# A nanobody against a frog cystatin-B-like protein

The starting design is a nanobody modelled against a cystatin-B-like protein from Anura (frogs and toads).

Target: MAMVGGLGKSKPADEALQTLCDQVRPEVEAREGRTFSTFTAVECKTQVVSGTNYFIKVQVSDDEFIHVRVHKALPHEQGKLTLSACQGGKTKQDEILHF

Starting nanobody: QVQLQESGGGLVQAGGSLRLSCAASGNIFRINTMGWYRQAPGKERELVAGITSGGTTFYADSVKGRFTISRDNAKNTVYLQMNSLKPEDTAVYYCAVDAPLYENSVVGDDYWGQGTQVTVSS

Structure prediction before any mutation:
């Protein structure tokens, strides 16, 4: 169980975050029951635990966003990514909150 | 980039103690997690102990009560005090850290040391 701390401040997505999102995209699509035409990370908050939780706002269409939580494991597991949760039905203005 | 230098390994009799050190240097903005990992011959590398930037520690069950991890943020150094050593603790011990490549990077990268041998004789 990760230590409870506040989420970090929101940061704009970068190329590395997009690469991380692309790795979990198939699982996100499976959980949401649909295939997205676009899957663009736009911003992220982080929480340092045993590993790191990434709370990511992802744009999936012009007006549709989702929030995705991905856990990156410690180095001995080669930073294995685990999709922890998804929240659909978000807008551009919806703040990333803990979930 | 971040470079890691381990020290403190060696030969020790069962029941003895060793203290490992790992100093991080280079272009360091922050270090999210520092830790010690080990690999015995024919086995996969496993977590021994880790410590977060906030000071939270975590340990493998096999070392709880015998090993203590600590960090010196001013020196970017992590220590592993290993007490009551057993032959089963024989392994190459690696330091690893999770740290961003750039100051504003969202995702951290993993950096590994080259390892230090610990051998515990019966």
């Amino acid at each position: 169980m990760a230590m409870v701390g506040g989420l970090g401040k929101s940061k704009p997505a970068d190329e590395a975050l997009q690469t991380l999102c692309d790795q979990v995209r198939p699982e996100v699509e499976a959980r949401e029951g649909r295939t997205f035409s676009t899957f663009t990370a736009v911003e992220c908050k982080t929480q340092v635990v045993s590993g790191t939780n990434y709370f990511i706002k992802v744009q999936v269409s012009d007006d549709e966003f989702i929030h995705v939580r991905v856990h990156k494991a410690l180095p001995h597991e080669q930073g294995k990514l685990t999709l922890s949760a998804c929240q659909g039905g978000k807008t551009k203005q919806d703040e990333i909150l803990h979930f | 980039q971040v470079q890691l230098q381990e020290s403190g390994g060696g030969l020790v009799q069962a029941g003895g103690s060793l203290r490992l050190s790992c100093a991080a240097s280079g272009n360091i903005f922050r270090i999210n997690t520092m830790g010690w990992y080990r690999q015995a011959p024919g086995k996969e590398r496993e977590l021994v102990a880790g410590i977060t930037s906030g000071g939270t520690t975590f340990y493998a069950d096999s070392v709880k009560g015998r090993f203590t991890i600590s960090r010196d943020n001013a020196k970017n150094t992590v220590y592993l005090q290993m007490n009551s050593l057993k032959p089963e603790d024989t392994a190459v011990y690696y330091c690893a850290v999770d740290a961003p490549l750039y100051e504003n990077s969202v995702v951290g990268d993993d950096y590994w040391g080259q390892g230090t041998q610990v051998t515990v004789s019966s």

All structures and binding effects here are computational predictions, with no experimental measurements behind them. Numbering is sequential along each chain, not by an antibody scheme.

The binder's CDR3 residues Val106 and Val107 lie against the target's Leu17 and Tyr54, while its Asp110 forms a salt bridge with target Lys72. CDR1 and CDR2 meet the target around Val48 and Ser50, and framework residues flank the target's Leu74–His76 loop. Each trial makes replacements in the reference, the best binder so far, which is initially this design.

## Trial 1: Phe58Met

With Phe58Met in CDR2, predicted binding goes down. The phenylalanine rests against target Ser50 and Leu74, and a flexible methionine may fill that space less well. The variant has no reliable pose to check this against.

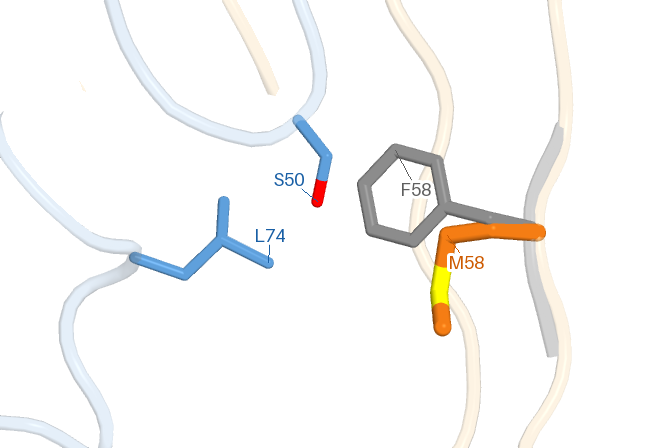
Phe58Met overlaid on the earlier pose near target Ser50 and Leu74, with the old side chain gray, the new one orange and target residues blue. In every panel, a dashed line is a polar contact in that particular model; the discussion ignores those that don't recur across predictions.

## Trial 2: Phe58Asn, Val107Met, Asp110Glu

Together, Phe58Asn, Val107Met and Asp110Glu hurt predicted binding. They alter the contacts with target Leu74, Leu17 and Lys72 at once. The complex cannot be modelled with confidence, and no single replacement can be blamed.

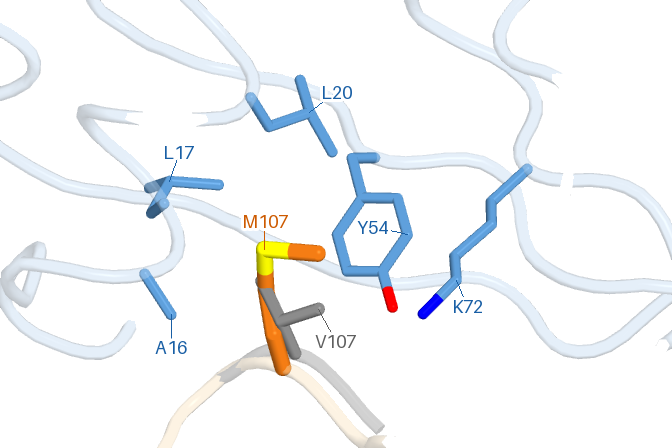
Val107Met beside target Ala16, Leu17 and Tyr54.

## Trial 3: Asp110Phe

If the binder takes on Asp110Phe, its engagement will likely be greatly enhanced. The aspartate pairs with target Lys72 and touches Pro75, whereas the ring lies against Lys72, Leu74, Pro75 and Gly79. Covering this largely nonpolar patch appears to outweigh losing both the salt bridge and binder Asp98's hydrogen bond to target Thr52. This variant becomes the reference.

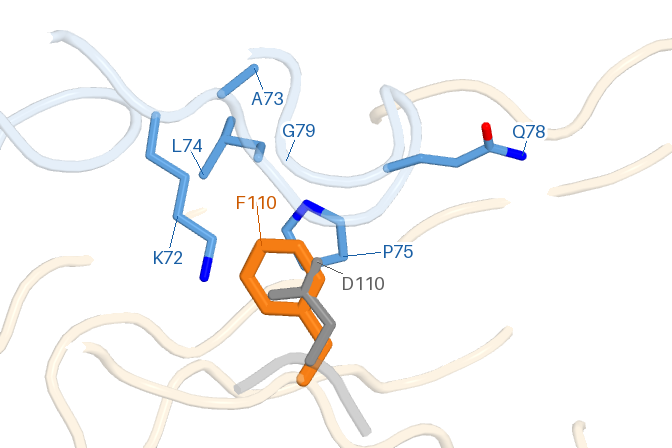
Asp110Phe among target Lys72, Leu74, Pro75 and Gly79.

## Trial 4: Thr33Ile

For the Thr33Ile variant, computed binding strength grows. This CDR1 threonine only grazes target Val48, Val49 and Leu74, while isoleucine settles against Val48, Gly51 and Leu74. A slightly larger, nonpolar side chain plausibly fills the gap better. Ile33 is carried forward.

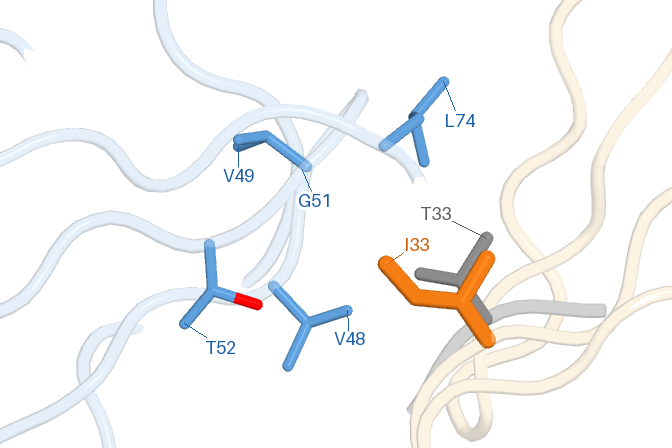
Thr33Ile near target Val48, Gly51 and Leu74.

## Trial 5: Ile33Leu, Val106Ile, Phe110Leu

With Ile33Leu, Val106Ile and Phe110Leu, predicted binding goes down. Leu33 loses target Gly51, and Leu110 gives up Leu74 and Gly79 while reaching Gln78. Ile106 adds target Lys11 and Ala13. Poorer fit around the target's Leu74 may dominate, but the effects cannot be separated.

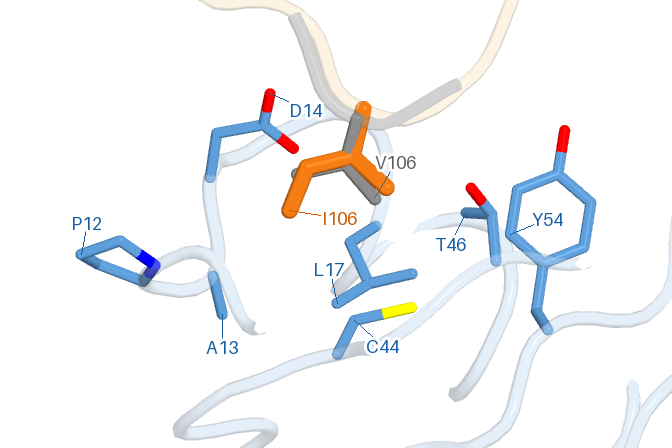
Val106Ile beside target Ala13, Leu17, Cys44 and Tyr54.

## Trial 6: Pro100Val, Val107Ile, Phe110Asp

Combining Pro100Val, Val107Ile and Phe110Asp hurts modelled binding. Position 100 makes no lasting target contact either way, and Ile107 keeps the valine's partners. Asp110 regains its salt bridge with target Lys72 but loses Leu74 and Gly79. Since this reverses trial 3, the missing ring is the likeliest cause.

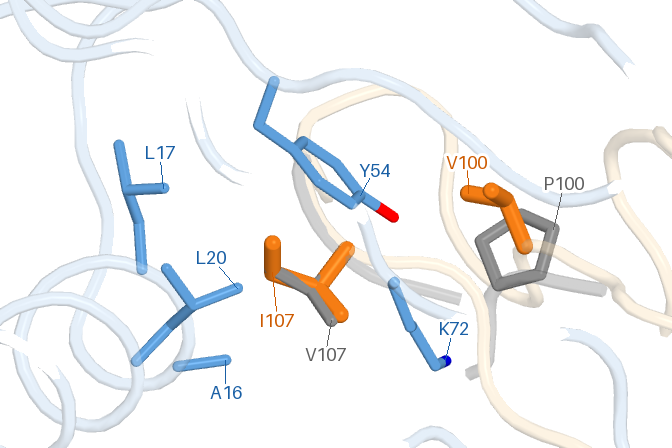
Val107Ile and Pro100Val, shown with target Ala16, Leu17 and Tyr54.

## Trial 7: Ile33Trp

If the binder takes on Ile33Trp, its engagement will likely be severely impaired. No dependable pose emerges. The bulky indole is probably too large for the space isoleucine occupies between target Val48, Gly51 and Leu74.

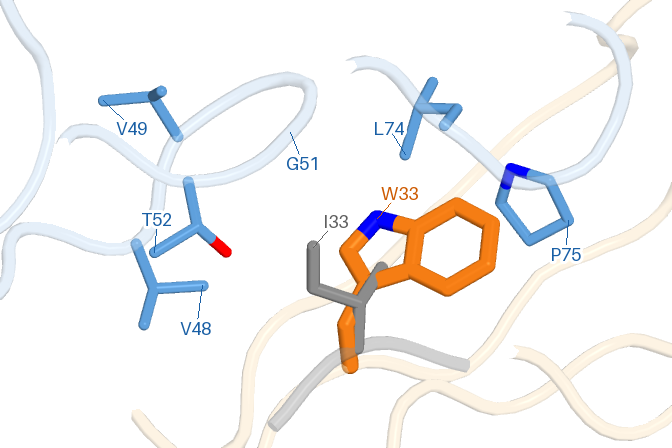
Ile33Trp overlaid on the earlier pose near target Val48, Gly51 and Leu74.

## Trial 8: Phe58Ile

For the Phe58Ile variant, predicted binding strength shrinks sharply. The pose is uncertain, as with methionine. Being nonpolar seems insufficient here, and the ring's flat shape may be what suits target Ser50 and Leu74.

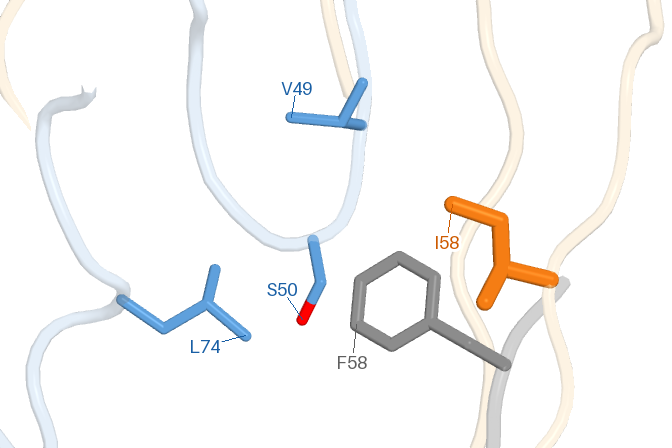
Phe58Ile beside target Val49, Ser50 and Leu74.

## Trial 9: Thr56Arg, Pro100Val, Val106Ile

With Thr56Arg, Pro100Val and Val106Ile, predicted binding goes up. Arg56 drops the threonine's contact with target Val4, and neither it nor Val100 holds the target steadily. Ile106 keeps target Leu17, Cys44 and Tyr54 and adds Lys11 and Ala13, but loses Asp14 and the backbone hydrogen bond to it. Binder Glu103 and Ser105 gain backbone hydrogen bonds to target Lys11.

CDR3 may be better seated, though no replacement earns the credit alone. All three enter the reference.

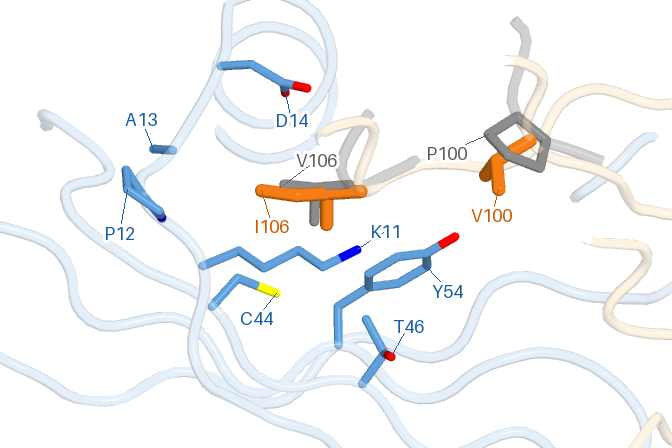
Val106Ile and Pro100Val, shown with target Lys11, Ala13, Cys44 and Tyr54.

## Trial 10: Arg56Asn, Asn104Lys, Ser105Gln

Together, Arg56Asn, Asn104Lys and Ser105Gln badly hurt predicted binding. Position 56 still has no stable partner, and position 104 still just brushes target Lys11 and Asp14. Gln105 lacks the serine's backbone hydrogen bond to Lys11. That may contribute, but the contacts do not account for so large a drop.

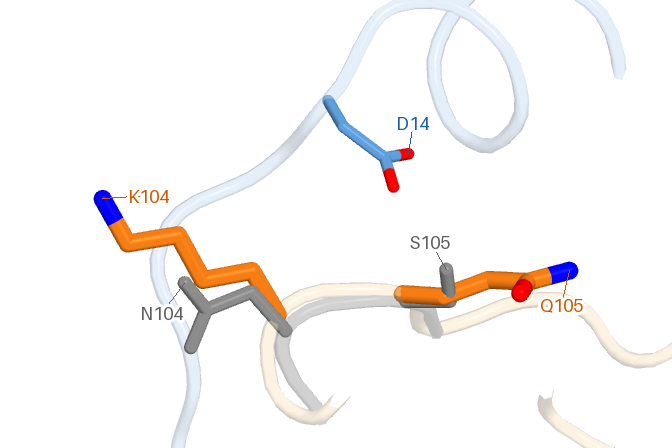
Ser105Gln and Asn104Lys near target Asp14.

## Trial 11: Phe110Ile

If the binder takes on Phe110Ile, its engagement will likely be impaired. In the current reference, the ring spans target Lys72, Leu74, Pro75, Gln78 and Gly79, whereas isoleucine keeps only Pro75. Binder Asp98 gains a salt bridge with target Lys72, and binder Val107 reaches target Leu20, apparently without compensating.

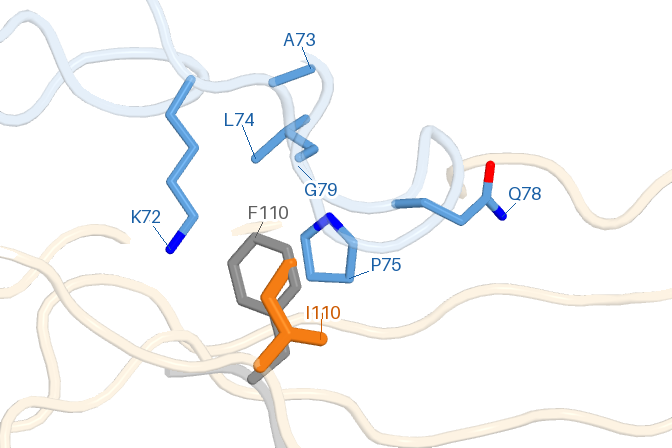
Phe110Ile near target Lys72, Leu74 and Pro75.

## Trial 12: Phe110Met

For the Phe110Met variant, computed binding strength shrinks substantially. Methionine retains the ring's target partners except Gln78, and the same gains appear at binder Asp98 and Val107. Binder Ser105 loses its hydrogen bond to target Lys11. A flexible chain may reach this patch without fitting it as a rigid ring does.

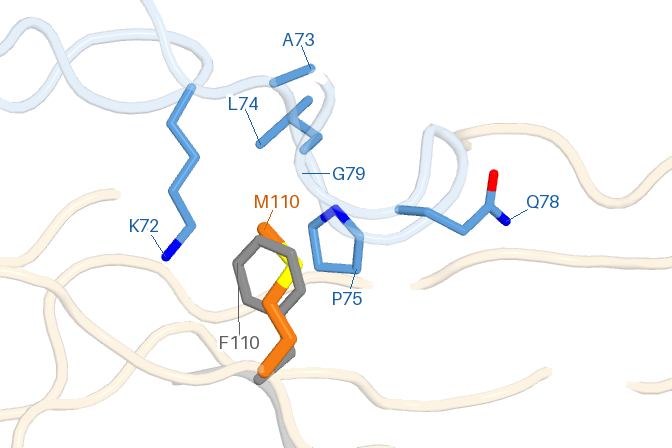
Phe110Met among target Lys72, Leu74, Pro75 and Gly79.

## Trial 13: Phe110Leu

With Phe110Leu alone, predicted binding goes down steeply. Leucine keeps target Lys72, Pro75 and Gln78 but misses Leu74 and Gly79, and the changes elsewhere match those with methionine. None of these aliphatic side chains equals the ring, though their own contacts do not explain why isoleucine suffers least.

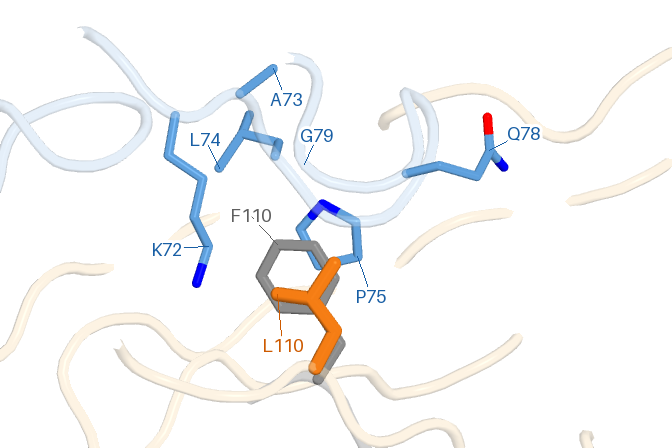
Phe110Leu near target Lys72, Pro75 and Gln78.

## Trial 14: Asp98Asn

Asp98Asn greatly hurts predicted binding. The aspartate only skims target Thr52, and asparagine makes no persistent contact. Yet binder Ile33 and Leu47 both lose target Leu74, and binder Ala96 loses target Pro75. The carboxylate may help position CDR3 or complement the target's nearby Lys72.

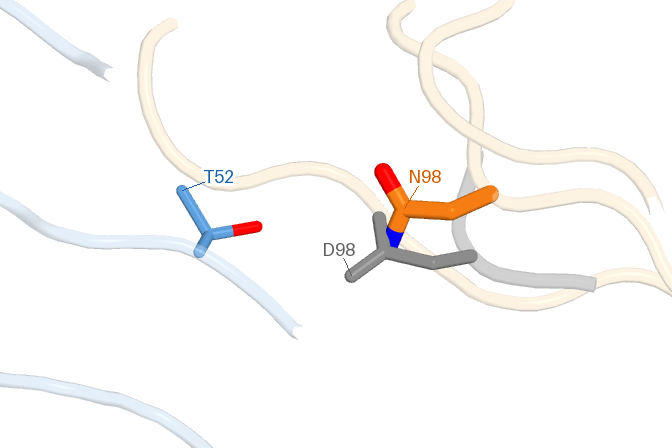
Asp98Asn near target Thr52.

## Trial 15: Thr52Ser, Asp98Gly, Ile106Pro

If the binder takes on Thr52Ser, Asp98Gly and Ile106Pro, its engagement will likely be strongly impaired. Serine trims a side chain that touches target Val48, glycine removes the carboxylate, and proline constrains the backbone beside target Leu17 and Tyr54. Without a trustworthy pose, any of these could be responsible.

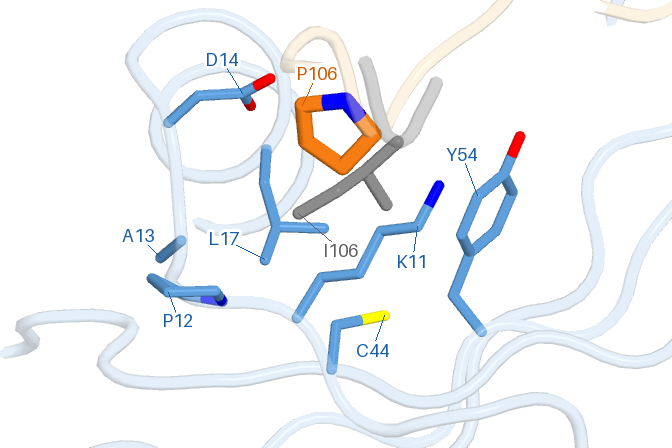
Ile106Pro overlaid on the earlier pose near target Leu17, Cys44 and Tyr54.

## Trial 16: Phe58Lys

For the Phe58Lys variant, modelled binding strength shrinks markedly. Lysine forms a hydrogen bond with target Ser50 but abandons Leu74. A polar link seems a poor trade for the ring's nonpolar surface.

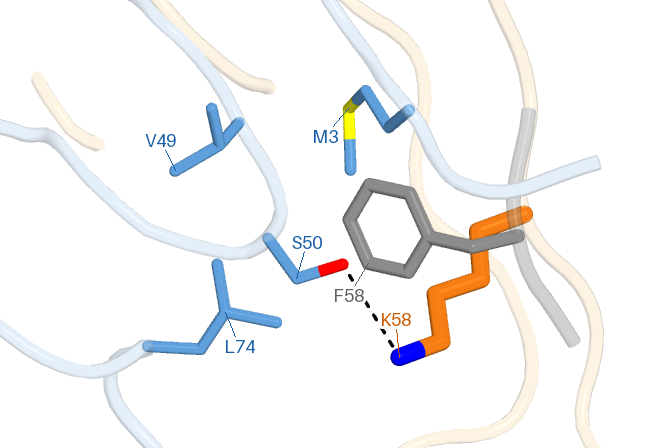
Phe58Lys beside target Ser50 and Leu74.

## Trial 17: Phe58Ile, Asp98Phe, Gly108Tyr

With Phe58Ile, Asp98Phe and Gly108Tyr, predicted binding goes down sharply. The pose is unresolved. Phe58Ile is already costly alone, Asp98 loses its charge, and tyrosine may crowd the spot where Gly108's backbone bonds to target Lys72.

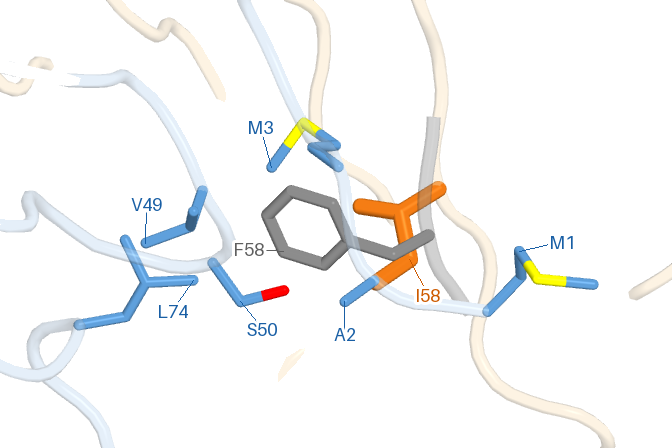
Phe58Ile near target Met3, Ser50 and Leu74.

## The final design

The best design is the reference from trial 9, carrying Thr33Ile, Thr56Arg, Pro100Val, Val106Ile and Asp110Phe. It is predicted to bind far better than the start, with a confidently modelled interface.

Final nanobody: QVQLQESGGGLVQAGGSLRLSCAASGNIFRINIMGWYRQAPGKERELVAGITSGGRTFYADSVKGRFTISRDNAKNTVYLQMNSLKPEDTAVYYCAVDAVLYENSIVGDFYWGQGTQVTVSS

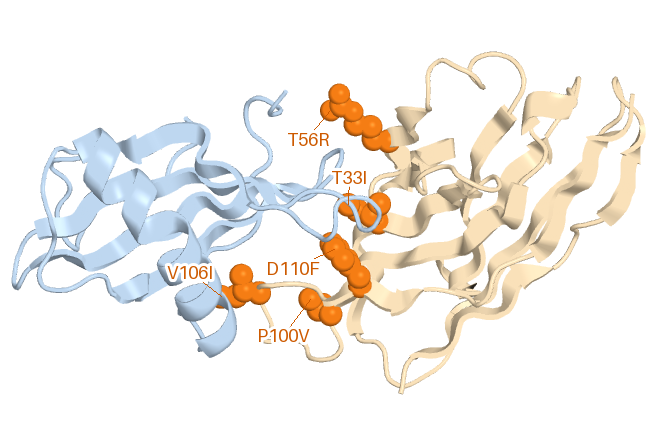
The final complex, with the target pale blue, the binder pale orange and side chains that differ from the start as orange spheres.

## What this target wants

The predictions favor nonpolar cover around the target's Leu74: an aromatic ring at binder position 110, another at 58, and a compact, branched side chain such as isoleucine at 33. The binder's framework residues Tyr37, Leu47 and Trp112 complete the contact with that loop.

At the target's Leu17 and Tyr54, the best models place branched hydrophobic residues at binder positions 106 and 107. Backbone hydrogen bonds run from binder Glu103 and Ser105 to target Lys11, and from Gly108 to target Lys72. The predictions also favor keeping binder Asp98, despite its minimal direct contact.

They argue against tryptophan at binder position 33, aliphatic substitutes for either ring, and trading those rings for charged side chains, even when a salt bridge or hydrogen bond results.